# Nanobody substitutions against a DUF493 family protein

A methionine in the target's C-terminal loop lay where two of the nanobody's binding loops, CDR2 and CDR3, converged. The target was a DUF493 family protein from Apibacter muscae. All structures and binding effects described here were inferred by computation, and none was measured.

Target sequence: MSNNEINSKDINNKNSEEFYDKLKIQLDESNTLPGKYMFKFIVPTESSKIAKIQKIFEFASPTFSMRDSKNNKYTSISVNIYAVDSTSIINYYKEVSLIEGVMML

Starting nanobody: QVQLQESGGGLVQAGESLRLSCAASGGTFDLRAMGWFRQAPGKEREFVASIGVINGSTYAMDFVKGRFTISRDNSKNTLYLQMNSLKPEDTAVYYCAALNMQSAGLDSGGFAYWGQGTQVTVSS

Folding the sequences together gives this model.
């Protein structure tokens, strides 16, 4: 593992934390929570990655909507939950971020 | 509203490289992904590659893997497409596109914002 690869991963993690900080402020100022929140993820079309997302949200009473791409290379997953606070939303993003190849929308 | 401005297209010989740029302005915090599409004359617009705003994940179609690299400068809200080893088949108008939270996926119907396009012509 090269120093460049380590530095790229650190930069991506730093960018994500900046996004989470801004999102938390936006959610808290909006006064929309507790309330509905929708996550959107893109993953390679692999049952193991889809199952990991389902497992992460299993106790959140989720509603899933899934759509495979035309060539079945990726799956778009929408997860609707009732979120109690902004911290819970950010924690879900952080859990999903551990799935290799996930794009978080 | 979000506005997208492409640049960097042109005429090149097969085997050469080009770098496309797309500057995003307006309410860009709501953007969740950016991507490149292309459309050759008489063909449907096709997805090339995309990058997620939150964690920098990328997807690219097989026909460009190893040759094209998508990247984004978060500080400047600028999307790039580095195109190496260009082939005449890559000749098309290349469009920058962006999607927000309300979009359903990475096909063209999921992207809410579009640039004007930049012509890339690769001669043999």
């Amino acid at each position: 593992m090269s120093n460049n690869e380590i530095n790229s991963k650190d930069i991506n993690n730093k960018n994500s934390e900046e996004f989470y900080d801004k999102l938390k402020i936006q959610l808290d100022e909006s006064n929309t929570l507790p309330g509905k929140y929708m996550f959107k993820f893109i993953v390679p079309t692999e049952s193991s990655k889809i199952a990991k997302i389902q497992k992460i949200f299993e106790f959140a009473s989720p509603t899933f909507s899934m759509r495979d791409s035309k060539n079945n290379k990726y799956t778009s997953i929408s997860v609707n939950i009732y979120a109690v606070d902004s911290t819970s939303i950010i924690n879900y993003y952080k859990e999903v971020s551990l799935i290799e190849g996930v794009m978080m929308l | 509203q979000v506005q997208l401005q492409e640049s960097g297209g042109g005429l090149v010989q097969a085997g050469e490289s080009l770098r496309l740029s797309c500057a995003a302005s307006g309410g860009t915090f709501d953007l969740r992904a950016m991507g490149w599409f292309r459309q050759a004359p008489g063909k449907e617009r096709e997805f090339v590659a995309s990058i997620g705003v939150i964690n920098g994940s990328t997807y690219a179609m097989d026909f460009v893997k190893g040759r094209f690299t998508i990247s984004r400068d978060n500080s400047k809200n600028t999307l790039y497409l580095q195109m190496n080893s260009l082939k005449p088949e890559d000749t098309a108008v290349y469009y920058c596109a962006a999607l927000n939270m309300q979009s359903a996926g990475l096909d063209s119907g999921g992207f809410a914002y579009w640039g004007q396009g930049t012509q890339v012509t690769v001669s043999s």

Residues were numbered sequentially along each chain, not by an antibody scheme. Each step altered the binder and was compared with the parent sequence, the best design up to that point.

Step 1. Asparagine 55 to glycine in CDR2 was paired with leucine 106 to isoleucine in CDR3. Asn55 had hydrogen-bonded to the target's Val102 backbone and rested on Met104, while Leu106 had lain against target Ile42, Tyr74 and Met103. Predicted affinity fell sharply. The variant could not be placed reliably, but glycine's lack of a hydrogen-bonding side chain and isoleucine's different branching were both plausible causes.

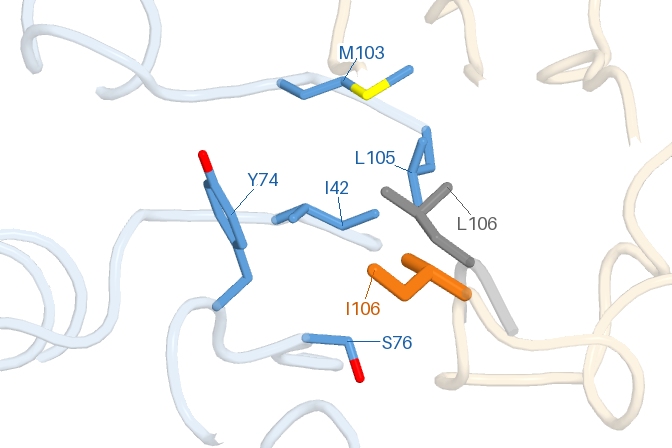
Leucine 106 to isoleucine, with the old side chain gray, the new one orange, and target residues including Ile42, Tyr74 and Met103 blue. Dashes in these pictures mark polar contacts in a single prediction; only those that persist from model to model count as bonds in the text.

Step 2. Leucine 106 to arginine and aspartate 107 to glutamate altered that same hydrophobic contact and the adjacent salt bridge to target Arg67. The pair was predicted to be very harmful. No dependable binding mode emerged, perhaps because a charged arginine suited the largely nonpolar patch poorly.

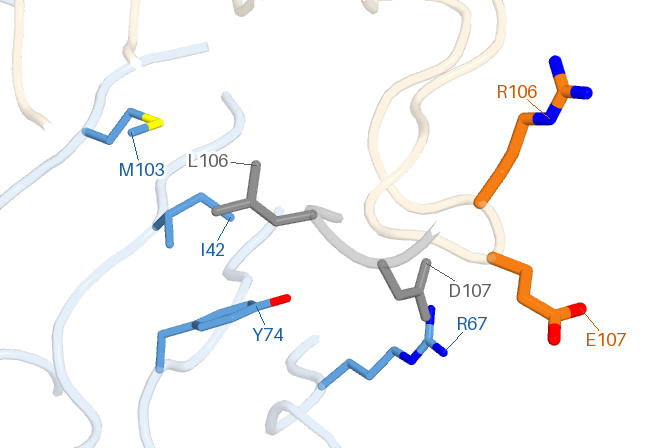
Leucine 106 to arginine and aspartate 107 to glutamate, overlaid on the earlier pose with target Ile42, Arg67, Tyr74 and Met103.

Step 3. CDR2 received isoleucine 54 to phenylalanine and serine 57 to lysine. Ile54 had nestled against target Phe19, Met104 and Leu105, and Ser57 had bonded to the target's Val102 backbone while touching Met103. The substitutions were expected to hurt badly. The complex was uncertain, though either larger side chain might have crowded the interface.

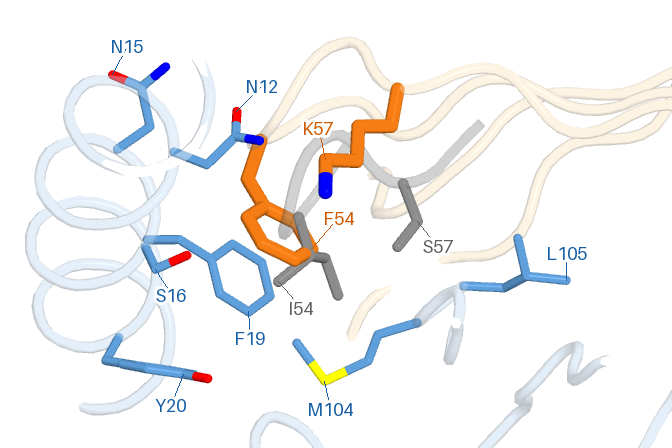
Isoleucine 54 to phenylalanine and serine 57 to lysine, with target Ser16, Phe19, Met104 and Leu105.

Step 4. Asparagine 55 to methionine came with tyrosine 59 to glutamate. Asn55 had bonded to target Val102. Tyr59, also in CDR2, had bonded to the target backbone at Ile42 and Gly101 and covered Ile42, Val43, Pro44 and Met103. Predicted affinity dropped steeply, and no reliable placement was found. Losing the amide or replacing a ring with a charge could each have been responsible.

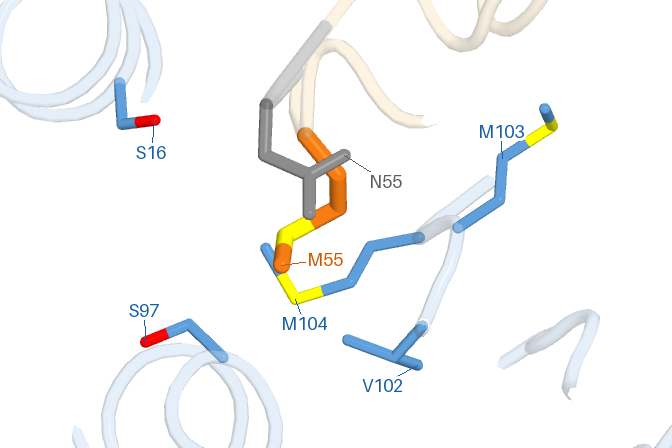
Asparagine 55 to methionine, overlaid on the earlier pose with target Val102, Met103 and Met104.

Step 5. The substitutions were serine 50 to aspartate and leucine 106 to proline. Ser50 in CDR2 had only grazed target Met103, part of the patch under binder Leu106. This was predicted to be highly harmful, and the binding geometry was unresolved. Proline may have distorted CDR3, or aspartate may have buried a charge.

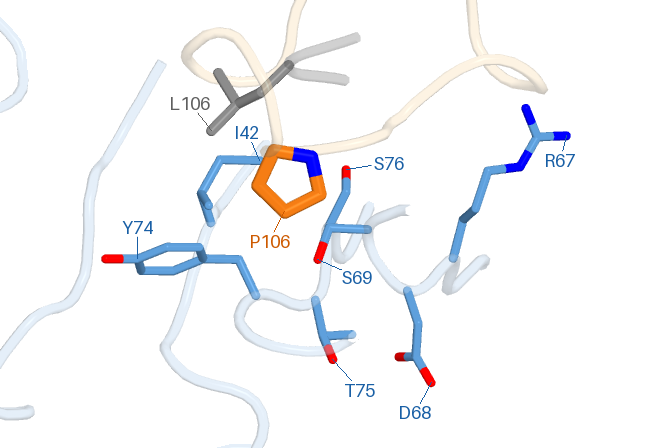
Leucine 106 to proline, with target Ile42, Arg67, Tyr74 and Ser76.

Step 6. This step combined phenylalanine 29 to tryptophan, serine 57 to alanine, glutamine 102 to glutamate and aspartate 107 to glutamate. Phe29 in CDR1 had leaned on the target helix at Phe19, Lys22 and Gln26. Ser57 had bonded to target Val102, the Gln102 backbone to target Lys40, and Asp107 to target Arg67 and Tyr74. Predicted affinity rose, and all four entered the parent sequence. Trp29 had no stable contact in this model, Ala57 stayed on target Met103, and Glu102 only brushed target Lys40. Glu107 now lay against target Lys70 and bonded to its backbone. Binder Asn55 gained a bond to the target's Met104 backbone, and framework Asn74 met target Asn15. These gains may have outweighed the losses, though no single substitution could be credited. The tolerance of Glu107 here pointed to arginine as the likelier problem in step 2.

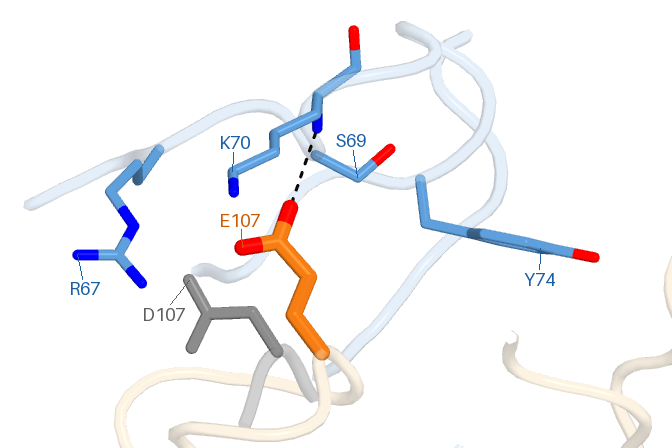
Aspartate 107 to glutamate, with target Arg67, Ser69, Lys70 and Tyr74.

Step 7. Tryptophan 29 to phenylalanine, arginine 32 to tyrosine and alanine 33 to proline in CDR1 accompanied methionine 101 to leucine in CDR3. Trp29 had lacked a steady partner, and Arg32 had rested on target Phe19 and Leu105. Ala33 had skimmed target Met103 and Leu105, and Met101 target Met38, Lys40 and Leu105. The set was expected to hurt severely. Without a trustworthy complex the cause was unclear, although proline could have reshaped CDR1.

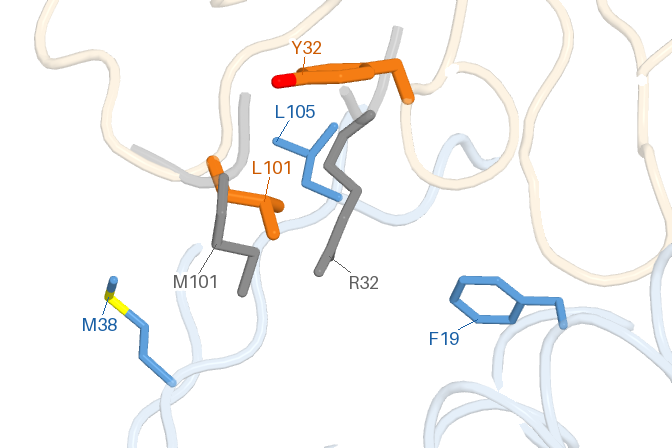
Methionine 101 to leucine and arginine 32 to tyrosine, with target Phe19, Met38 and Leu105.

Step 8. Alanine 33 to valine and methionine 101 to valine changed two residues in light contact with target Leu105. Predicted affinity fell far below the parent's. Val33 pressed on target Met103 and Val101 grazed target Lys40, while binder Ile54 left target Leu105 and binder Asn55 lost its bond to target Met104. The branched side chains may have nudged CDR2 out of position.

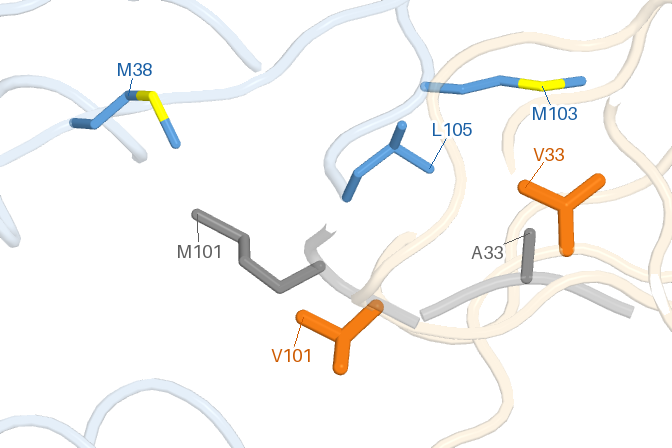
Methionine 101 to valine and alanine 33 to valine, with target Met38, Met103 and Leu105.

Step 9. Alanine 57 to methionine was tried with glutamate 102 to tyrosine. Ala57 had sat on target Met103, and Glu102 had just reached target Lys40. The pair was predicted to be harmful. Met57 spread across target Gly101, Val102 and Met103, and Tyr102 met target Met38, but binder Asn55 again lost its bond to target Met104. The added packing apparently did not compensate.

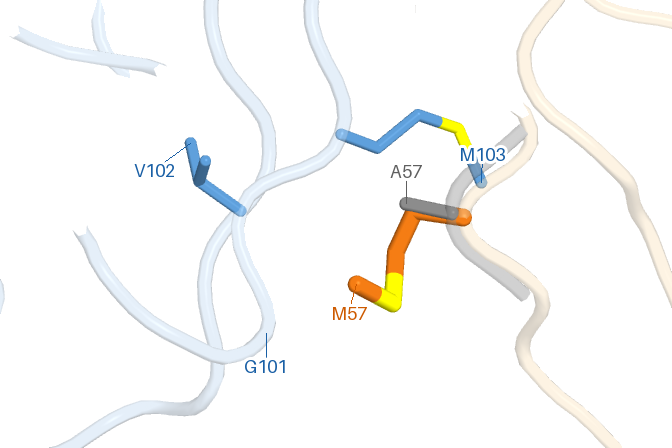
Alanine 57 to methionine, with target Gly101, Val102 and Met103.

Step 10. Tyrosine 59 to valine and leucine 106 to phenylalanine replaced two residues that shared target Ile42 and Met103, with Tyr59 also bonding to the target backbone. Predicted affinity fell. Val59 touched target Tyr74 and Met103 without those bonds, Phe106 kept only target Ile42, and binder Glu107 lost its bond to target Lys70. Shape seemed to matter here as well as hydrophobicity.

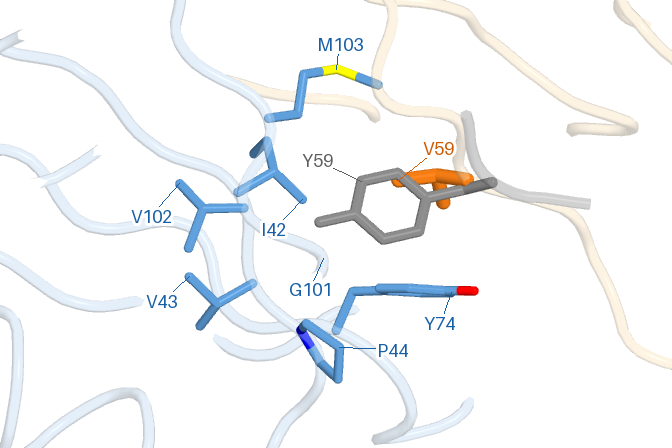
Tyrosine 59 to valine, with target Ile42, Pro44, Tyr74, Gly101 and Met103.

Step 11. Threonine 58 to isoleucine in CDR2 was combined with glycine 105 to threonine in CDR3. Thr58 had brushed target Met103, and Gly105 had made no lasting contact. The pair was expected to help and joined the parent sequence. Ile58 had no steady partner, and Thr105 lightly touched target Tyr74 and Ser76. The backbones of binder Glu102 and Leu106 gained bonds to target Lys40 and Tyr74, respectively, while binder Ser103 lost its Lys40 bond and binder Arg32 left target Phe19. Direct contacts explained little, but replacing a flexible glycine may have steadied CDR3.

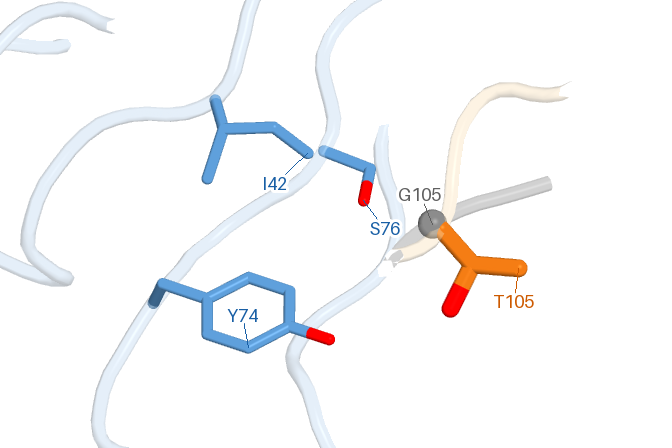
Glycine 105 to threonine, with target Ile42, Tyr74 and Ser76.

Step 12. Serine 50 to arginine and serine 103 to aspartate changed two marginal contacts, the first with target Met103 and the second with target Lys40 and Leu105. Predicted affinity fell greatly, with no credible placement. As in step 5, a charge at binder position 50 may have been unwelcome, though it was never tested alone.

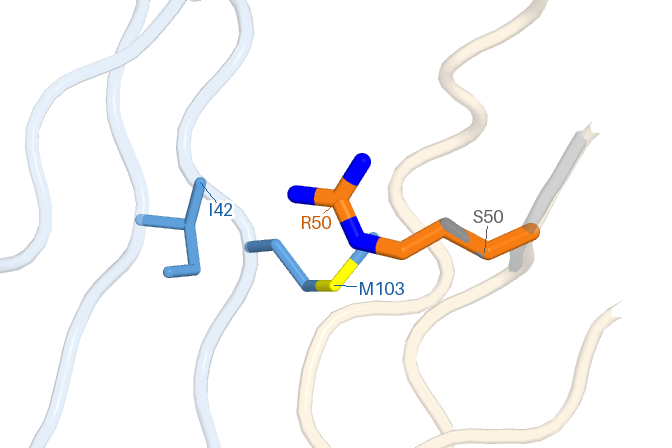
Serine 50 to arginine, overlaid on the earlier pose with target Ile42 and Met103.

Step 13. Alanine 57 to glycine was made alongside tyrosine 59 to serine. Both old residues had lain on target Met103, and Tyr59 had also engaged target Ile42, Pro44 and Gly101. This was predicted to be very harmful. The complex could not be modelled confidently, possibly because the smaller residues left too little nonpolar surface.

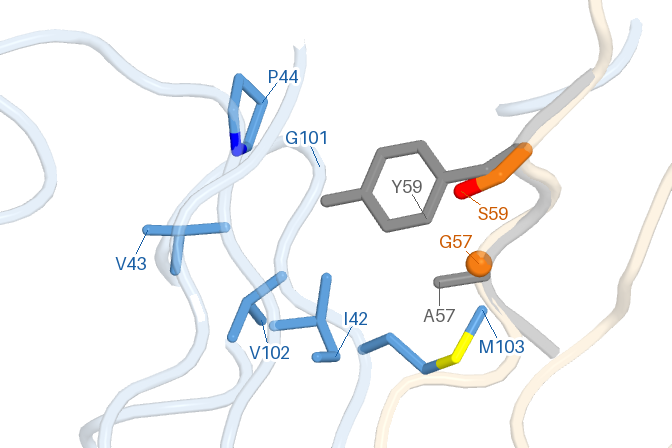
Tyrosine 59 to serine and alanine 57 to glycine, overlaid on the earlier pose with target Ile42, Pro44 and Met103.

Step 14. Tryptophan 29 to phenylalanine came with glycine 56 to glutamine. In the current parent, Trp29 lay along target Phe19, Lys22 and Gln26 and hydrogen-bonded to Gln26, while Gly56 grazed target Asn12. The pair was expected to hurt greatly. The binder shifted, leaving Phe29 without a stable contact and Gln56 on target Val102. Binder Val53 picked up target Phe19 and Met104, but binder Asn55 lost its bonds to the target backbone. Either the lost indole or a reshaped CDR2 could have caused the move.

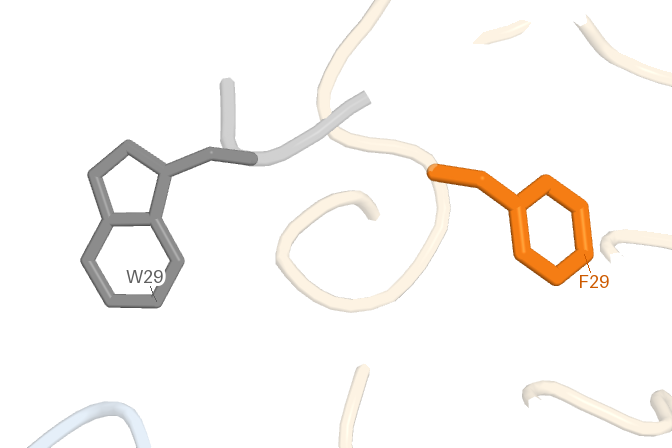
Tryptophan 29 to phenylalanine, with the old binder overlaid on the new pose and no target residue near enough to draw.

Step 15. Glycine 52 to valine and alanine 57 to histidine replaced two small CDR2 residues that had touched target Met103, the glycine only faintly. Predicted affinity fell steeply. In a shifted complex, Val52 met target Met104 and His57 skimmed target Asn12. Binder Trp29 left target Phe19 and Lys22, and binder Ile54 lost a backbone bond to target Ser16. The extra bulk probably displaced the loop.

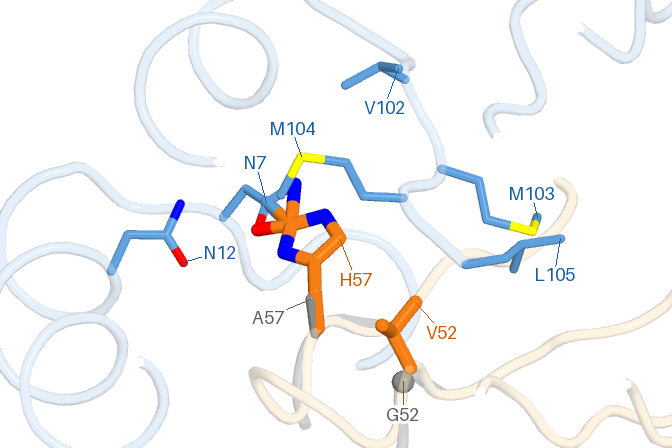
Alanine 57 to histidine and glycine 52 to valine, with the old binder overlaid on the new pose near target Asn12, Met103 and Met104.

Step 16. Tryptophan 29 to tyrosine and tyrosine 59 to threonine altered the rings lying on the target helix and on target Ile42, Pro44 and Met103, respectively. The result was predicted to be severely harmful. Tyr29 hardly reached target Gln26. Thr59 touched target Tyr74, to which binder Leu106 and Glu107 lost their backbone bonds. Neither smaller residue seemed to fill its predecessor's place.

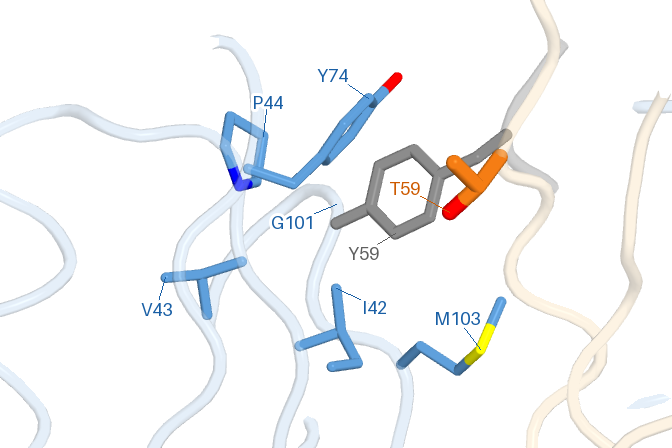
Tyrosine 59 to threonine, with target Ile42, Pro44, Tyr74 and Met103.

Step 17. CDR3 received alanine 104 to aspartate and serine 108 to glutamate. The Ala104 backbone had bonded to target Ser76, and Ser108 had held no steady contact. The pair was predicted to be helpful and was carried forward. Asp104 kept the backbone bond and added a salt bridge to target Arg67, while Glu108 remained free. Binder Ile54 and Leu99 left target Leu105, and binder Tyr59 lost its bond to target Ile42. The salt bridge was a plausible source of the gain, but this step did not separate the two substitutions.

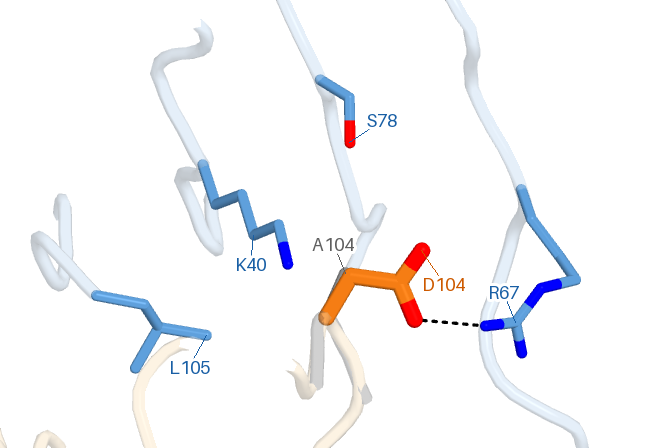
Alanine 104 to aspartate, with target Lys40, Arg67, Ser78 and Leu105.

Step 18. Isoleucine 54 to leucine was paired with aspartate 104 to asparagine. Ile54 had rested on target Phe19 and Met104 with its backbone bonded to target Ser16, and Asp104 had engaged target Arg67 and Ser76. Predicted affinity fell. Leu54 kept the packing without the Ser16 bonds, and neutral Asn104 kept only the Ser76 bond. Binder Asn74 also lost a bond to target Glu18. These polar losses probably outweighed some packing regained elsewhere.

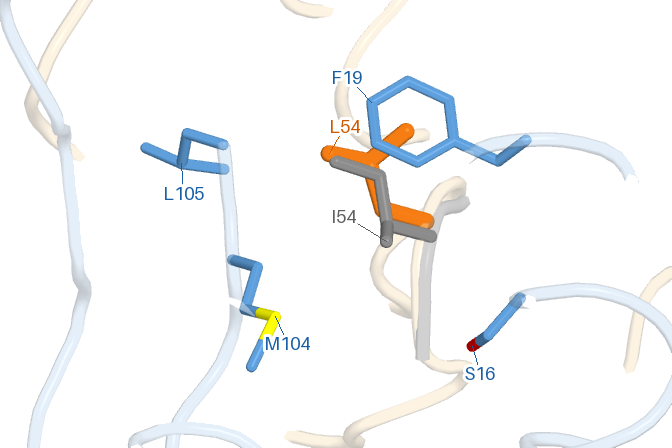
Isoleucine 54 to leucine, with target Ser16, Phe19, Met104 and Leu105.

The best design came from step 17, with predicted affinity far above the start and a confidently modelled interface. It carried Trp29, Ala57, Ile58, Glu102, Asp104, Thr105, Glu107 and Glu108.

Final nanobody: QVQLQESGGGLVQAGESLRLSCAASGGTWDLRAMGWFRQAPGKEREFVASIGVINGAIYAMDFVKGRFTISRDNSKNTLYLQMNSLKPEDTAVYYCAALNMESDTLEEGGFAYWGQGTQVTVSS

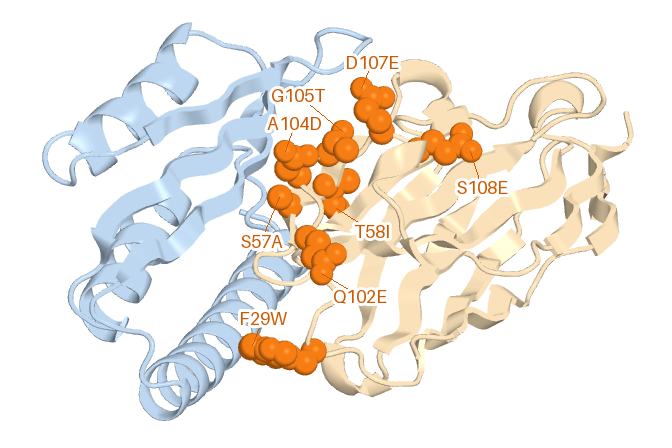
The final complex, with the target pale blue, the binder pale orange, and side chains that differ from the start as orange spheres.

The predictions favored a binder that fitted closely around target Met103 and Met104 while reaching the neighbouring helix and strands. In CDR1 and CDR2, this meant a large aromatic Trp29 and a branched Ile54 against target Phe19, an Asn55 amide bonded to the target backbone, and a small Ala57 on target Met103. Tyrosine remained preferred at binder position 59, although its final packing was limited to target Tyr74. In CDR3, they favored Leu106 on target Ile42, Tyr74 and Met103, an acidic Asp104 facing target Arg67, Glu107 reaching target Lys70, and backbone bonds to target Lys40, Tyr74 and Ser76. From the framework, Asp62 paired with target Lys73, and Asn74 bonded to target Asn15 and Glu18.

The predictions disfavored variants with charge at binder position 50, extra bulk at 33, 52, 56 or 57, a smaller ring in place of Trp29, or replacements for Ile54, Asn55, Tyr59, Met101 or Leu106. Because substitutions always came in groups, each preference for a single position remained an inference.